# Point mutations in a nanobody modelled against a VWA domain-containing protein

The target was a VWA domain-containing protein.

Target sequence: MQKPARFLVIIDAGGSMVARLFDDTRALVSEIDASTEEVAVMTAALTPTRTALDADWDEALQGHSRAERAGAEVYTLDV

Starting nanobody, numbered sequentially along the chain: QVQLVESGGGLVQPGRSLRLSCAASGYLSSITFLAWYRQAPGKQRELVASILSNGRAGYADSVKGRFTISRDNGKNTVYLQMNSLKPEDTAVYYCNVNGKSYWGQGTQVTVSS

In silico complex, binder last:
């Protein structure tokens, strides 16, 4: 059974928005294709907890360029 | 794989309410992103409301204050309460999980005088 998502990460990947869900070990749970408008709906009540350039997130986001990782927004989901 | 079936649509007059249901065949509590989309004839499908596993919800500007998304994990059901309906809300409504490309038949909502 898949672990619950703990983090929502929003990445601007060259003009496309990617929303990714990660569990408490920062393993990918799901990837959500979304427009900028749809991301706004997803995140409307959330506050980002940090920009994802620390070592824990740098490894988790290896599929993205350094610039994309620098601009990523990380949201912590209440459990 | 989770399968979703939408219901609750109908023909209603402006200003009235409808409650849509989305019945899931899997464990809804393991699914972190649930959403209602709608598609009017000749338009692109648009996200109307979303709800995360923590219960937080987001809404498109066109429906804020009128629509409410909720989930009941005990009944494996996602709901969309639609109040103060307008003709512009006329569309086929779909529920979706985690943004996946699998879509059901949807449920038709028609708001007309």
């Amino acid at each position: 059974m898949q672990k619950p998502a703990r983090f929502l990460v929003i990445i601007d990947a060259g003009g496309s928005m990617v929303a990714r869900l990660f569990d408490d070990t920062r393993a990918l749970v799901s990837e959500i294709d979304a427009s900028t408008e749809e991301v706004a709906v997803m995140t409307a009540a959330l506050t980002p907890t940090r920009t994802a350039l620390d070592a824990d997130w740098d490894e988790a986001l290896q599929g993205h360029s350094r610039a994309e990782r620098a601009g990523a927004e990380v949201y912590t989901l209440d459990v | 794989q989770v399968q979703l079936v939408e219901s609750g649509g109908g023909l209603v007059q402006p200003g009235r309410s409808l409650r849509l249901s989305c019945a899931a065949s899997g464990y809804l509590s393991s699914i972190t992103f649930l959403a209602w989309y709608r598609q009017a004839p000749g338009k692109q499908r648009e996200l109307v409301a979303s709800i995360l596993s923590n219960g937080r919800a987001g809404y498109a500007d066109s429906v804020k204050g009128r629509f409410t998304i909720s989930r009941d994990n005990g009944k494996n059901t996602v709901y969309l309460q639609m109040n103060s309906l307008k003709p512009e809300d006329t569309a086929v409504y779909y529920c979706n999980v985690n943004g996946k490309s699998y879509w059901g038949q949807g449920t038709q909502v028609t708001v007309s005088s």

All structures and effects on binding were computed rather than measured, each outcome reflecting how a structure prediction model rated the interface.

1. The first candidate, F33I in CDR1, was inferior to the starting nanobody by the score. Neither sequence could be placed reliably on the target, so no contact explained the difference. The starting design remained the template.

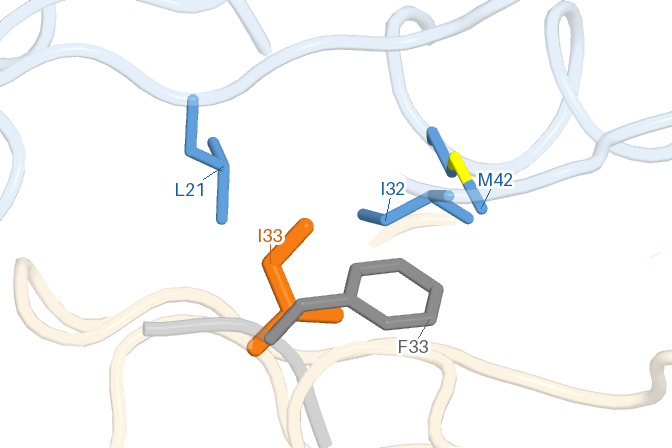
F33I near target L21, I32 and M42, with the old side chain gray, the new one orange and target residues blue. These views use one predicted model apiece and draw its polar contacts as dashes; the text follows the consensus of the predictions, so the two can differ.

2. With S50R in CDR2, predicted binding was greatly improved, and this candidate became the template. The previously uncertain complex now had a defined geometry. R50 lay against target V41 and M42 and hydrogen-bonded to the backbone of V41, M42 and A44. Arginine probably suited this helix end because, unlike serine, it can reach several backbone carbonyls at once.

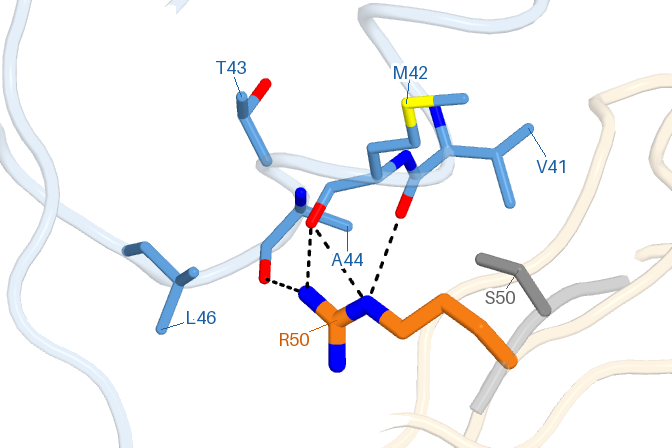
S50R with target V41, M42, T43, A44 and L46.

3. G58Q, also in CDR2, was expected to reduce affinity sharply. G58 had only grazed target V41 and A44, yet with glutamine the model found no dependable placement. There may have been too little room for a side chain so close to the helix.

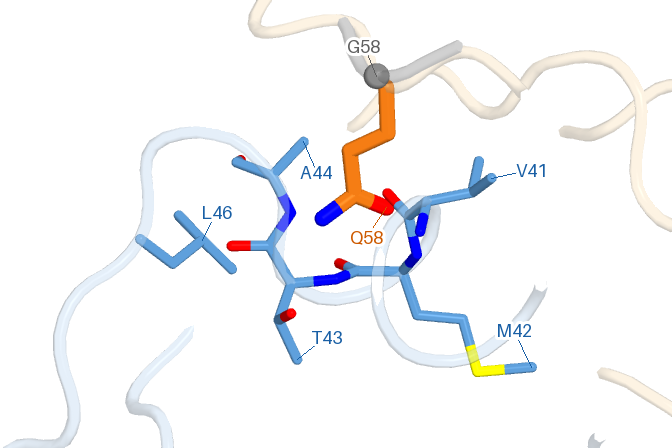
G58Q laid onto the template's pose, with target V41 to A44 and L46.

4. The CDR2 mutation L52K was far inferior by the score. L52 had rested against target L46 and L77, whereas the lysine candidate had no well-defined binding mode. A charged amine was plausibly a poor substitute for leucine on this nonpolar patch.

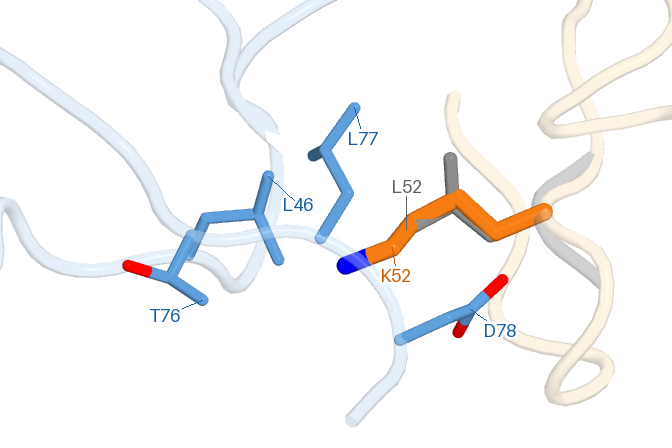
L52K laid onto the template's pose, with target L46, T76, L77 and D78.

5. G58R greatly reduced predicted binding. As with glutamine, the glycine's light contact with target V41 and A44 gave way to an uncertain complex, again suggesting crowding.

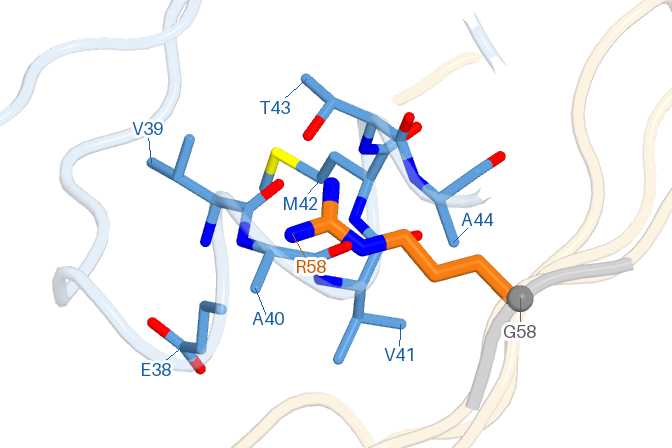
G58R laid onto the template's pose, with target E38 to A44.

6. Y27N/N98S, in CDR1 and CDR3, was expected to reduce affinity substantially. In the template, Y27 had touched target M1, while N98 had lain against target V29 and used its backbone to hydrogen-bond to target S30. The candidate could not be positioned with confidence. Both side chains became smaller and may have lost useful contact, but their effects could not be separated.

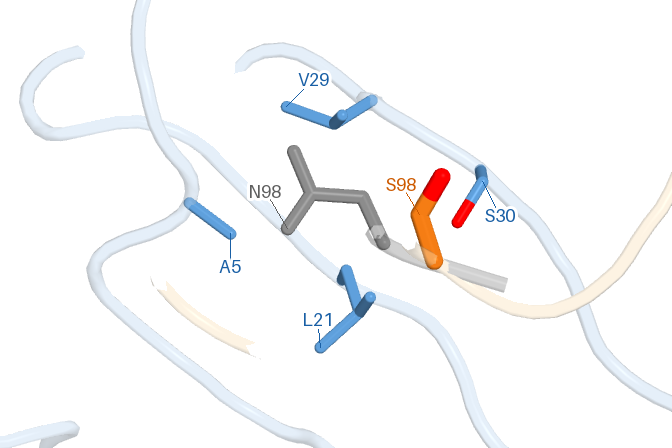
N98S with target A5, L21, V29 and S30.

7. L52Y proved far inferior to the template by the score. The leucine's contact with target L46 and L77 was replaced by an unresolved interface. Taken with L52K, this suggested that the site preferred a compact aliphatic group to a longer side chain with a polar tip.

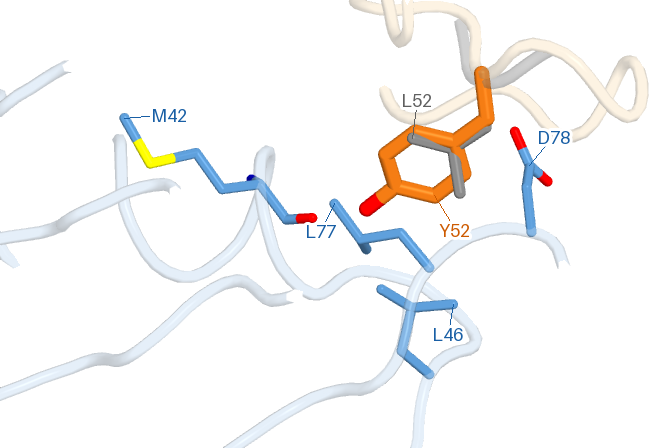
L52Y laid onto the template's pose, with target M42, L46, L77 and D78.

8. Predicted binding was greatly reduced by T32W in CDR1. T32 had hydrogen-bonded to the backbone of target A5 and nestled against A5 and L77, but the tryptophan candidate lacked a reliable placement. The indole removed the hydroxyl and was probably too large for the space.

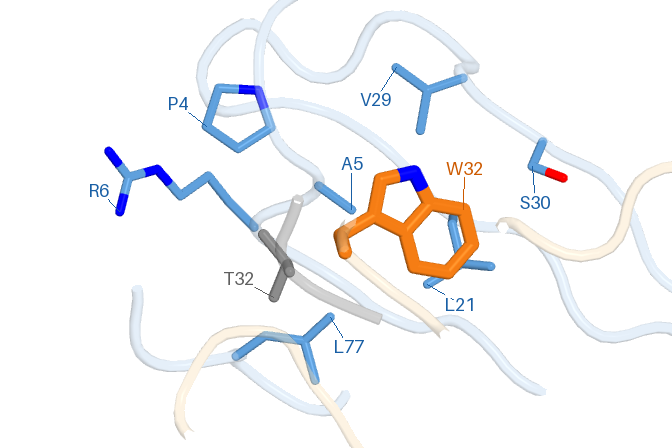
T32W with target P4, A5, R6, L21, V29, S30 and L77.

9. G99Y in CDR3 was expected to enhance affinity and was carried forward. G99 had merely skimmed target L21, S30 and I32, whereas the tyrosine sat against L21, I32 and M42, probably covering nonpolar surface that glycine left open. Other contacts shifted too. Binder T32 gained target V79, binder F33 exchanged target M42 for L77, and binder N54 formed a hydrogen bond to the backbone of target D78. Binder L52 lost its contacts with target L46 and L77.

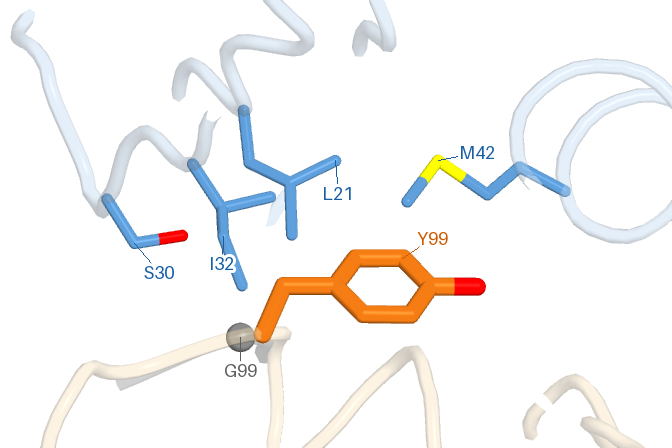
G99Y with target L21, S30, I32 and M42.

10. F33I/R56K, in CDR1 and CDR2, was superior by the score and became the template. F33 had contacted target L21 and L77, and I33 retained only L21. R56 had brushed target A45, and K56 brushed both A45 and D78. These small changes did not explain the gain, and neither mutation could be credited alone. F33I had been unfavorable in the starting design, so either the new background or the accompanying R56K presumably mattered.

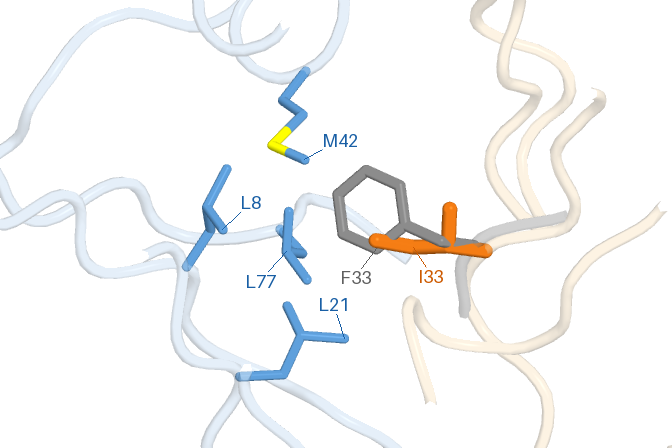
F33I with target L8, L21, M42 and L77.

11. For I33A, predicted binding was reduced by a wide margin. Isoleucine had leaned on target L21, while alanine made no consistent target contact. Binder L47 also lost its backbone hydrogen bond to target E38, binder R50 its nonpolar contact with target M42, and binder N98 its contact with target L21. Hydrophobic bulk at position 33 therefore seemed to support the surrounding interface.

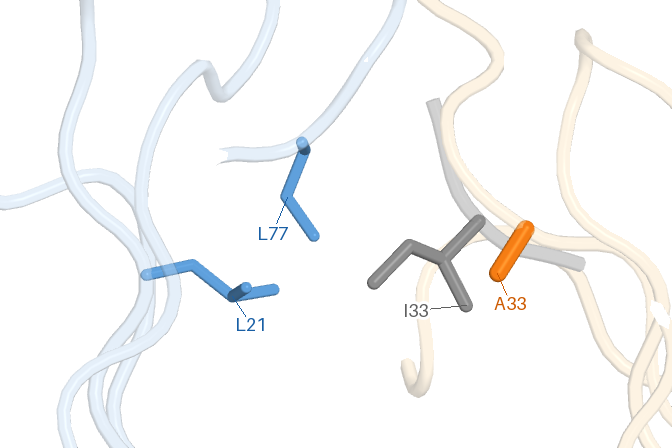
I33A with target L21 and L77.

12. The CDR2 pair G58S/Y59Q was expected to reduce affinity markedly. Both original residues had lightly touched target V41, with G58 also near A44, and the candidate had no dependable binding mode. Even serine may have crowded position 58, although loss of the neighboring aromatic ring could also have been responsible.

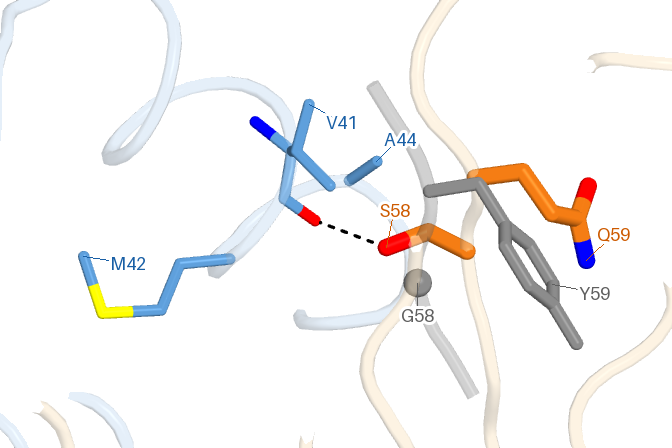
G58S/Y59Q with target V41, M42 and A44.

13. By the score, Y99K was far inferior. Lysine kept the contacts with target I32 and M42, formed a salt bridge with target E38 and hydrogen-bonded through its backbone to target S30. Binder Y37 also gained a hydrogen bond to E38. However, positions 98 and 99 both lost contact with target L21, and binder L47 lost its backbone bond to E38. The new polar interactions apparently did not compensate for removing the ring from a hydrophobic patch.

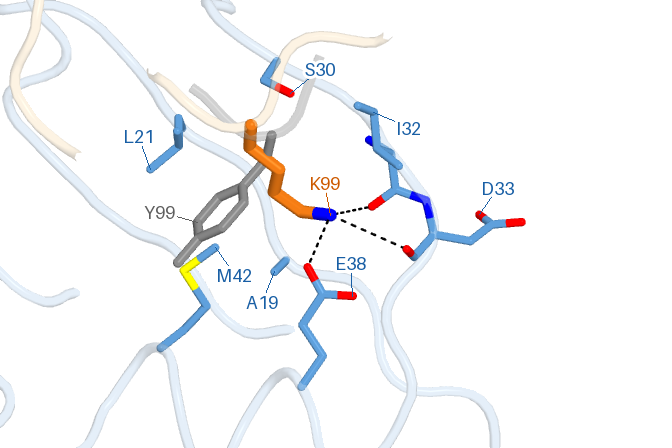
Y99K with target A19, L21, S30, I32, D33, E38 and M42.

14. N54G in CDR2 left predicted binding essentially unchanged and was not retained. N54 had lain against target D78 and hydrogen-bonded to its backbone, while glycine only skimmed D78 and V79. Binder T32 also lost contact with target V79. These interactions at the target's C-terminus seemed to contribute little.

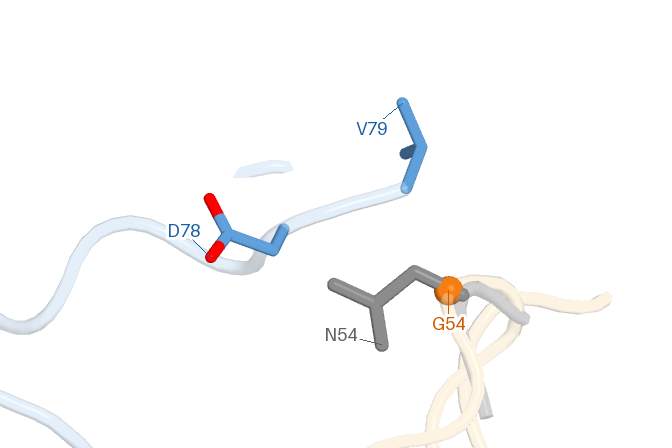
N54G with target D78 and V79.

15. S53L in CDR2 was comparable to the template by the score and was not adopted. Leucine turned the serine's marginal contact with target V79 into a firmer one, but binder T32 lost its own contact with that residue. One nonpolar contact may simply have replaced another.

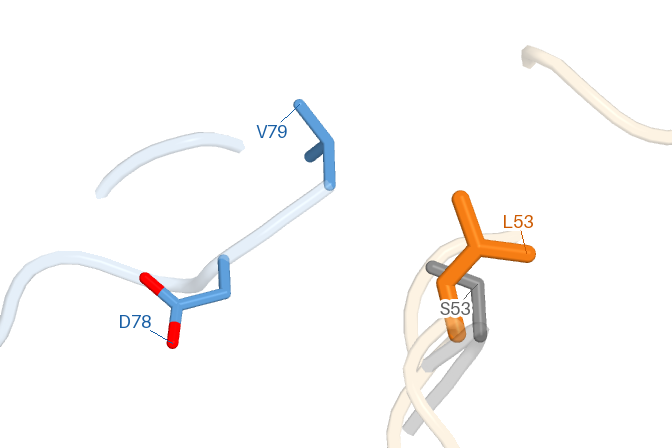
S53L with target D78 and V79.

16. G58D/S101Q, in CDR2 and CDR3, greatly reduced predicted binding. G58 had made slight contact with target V41 and A44, as had S101 with target E31, and the candidate's placement was uncertain. The result matched the earlier substitutions at position 58, though a contribution from S101Q could not be excluded.

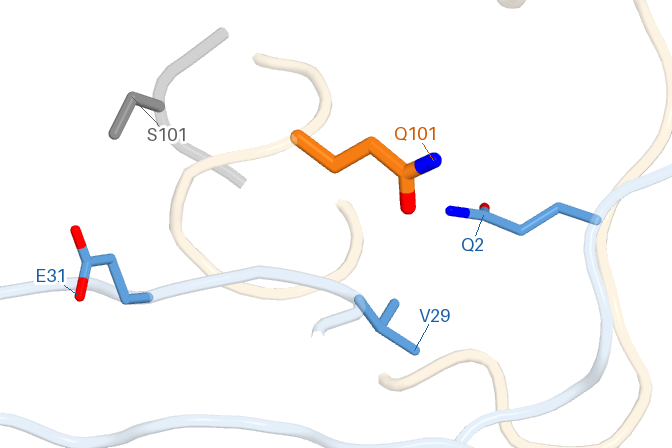
S101Q laid onto the template's pose, with target Q2, V29 and E31.

17. G58N/K100G, in CDR2 and CDR3, was expected to reduce affinity severely. It put a side chain beside target V41 and A44 and removed the lysine that had hydrogen-bonded to the backbone of target V29. No reliable complex emerged, and either mutation could have been the cause.

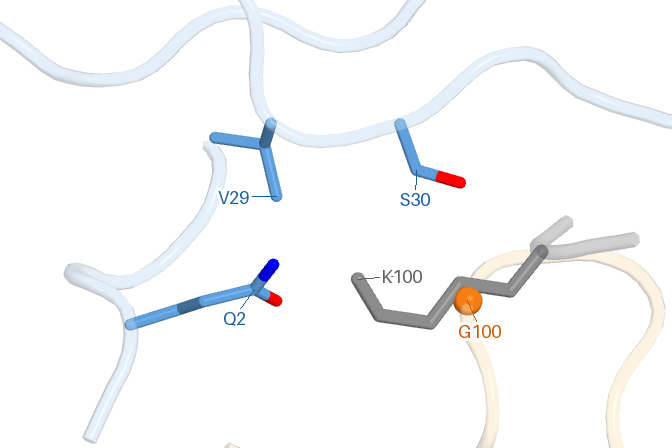
K100G with target Q2, V29 and S30.

The best design overall was candidate 10, carrying F33I/S50R/R56K/G99Y. Its interface was modelled with confidence, and its predicted binding was greatly improved over the start.

Final sequence: QVQLVESGGGLVQPGRSLRLSCAASGYLSSITILAWYRQAPGKQRELVARILSNGKAGYADSVKGRFTISRDNGKNTVYLQMNSLKPEDTAVYYCNVNYKSYWGQGTQVTVSS

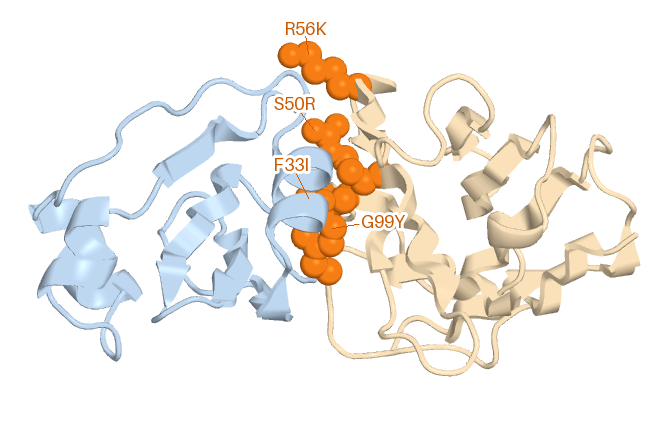
The final complex, with the target pale blue, the binder pale orange and side chains that differ from the start as orange spheres.

Overall, the predictions favored a binder that combined hydrogen bonds to the target's backbone with coverage of its hydrophobic surface. Arginine at binder position 50 gave the largest gain, engaging the backbone of target V41, M42 and A44. The nonpolar patch of target L21, I32 and M42 favored an aromatic ring at position 99 and a substantial hydrophobic residue, such as isoleucine, at position 33. The small hydroxyl-bearing T32 suited target A5 and L77. Binder N98 and K100 bonded to the target strand at S30 and V29, while framework residues L47 and W103 met the target's E38–M42 helix and I32, respectively, although none of these four was varied alone.

The predictions argued against replacing G58, since every candidate that did so fared far worse, including those in which it was the only mutation. They also disfavored tryptophan at 32, alanine at 33, lysine at 99 despite its salt bridge, and lysine or tyrosine at 52, both tested while L52 still contacted the target. Positions 53 and 54, facing the target's C-terminus, tolerated the substitutions tried but offered no predicted gain.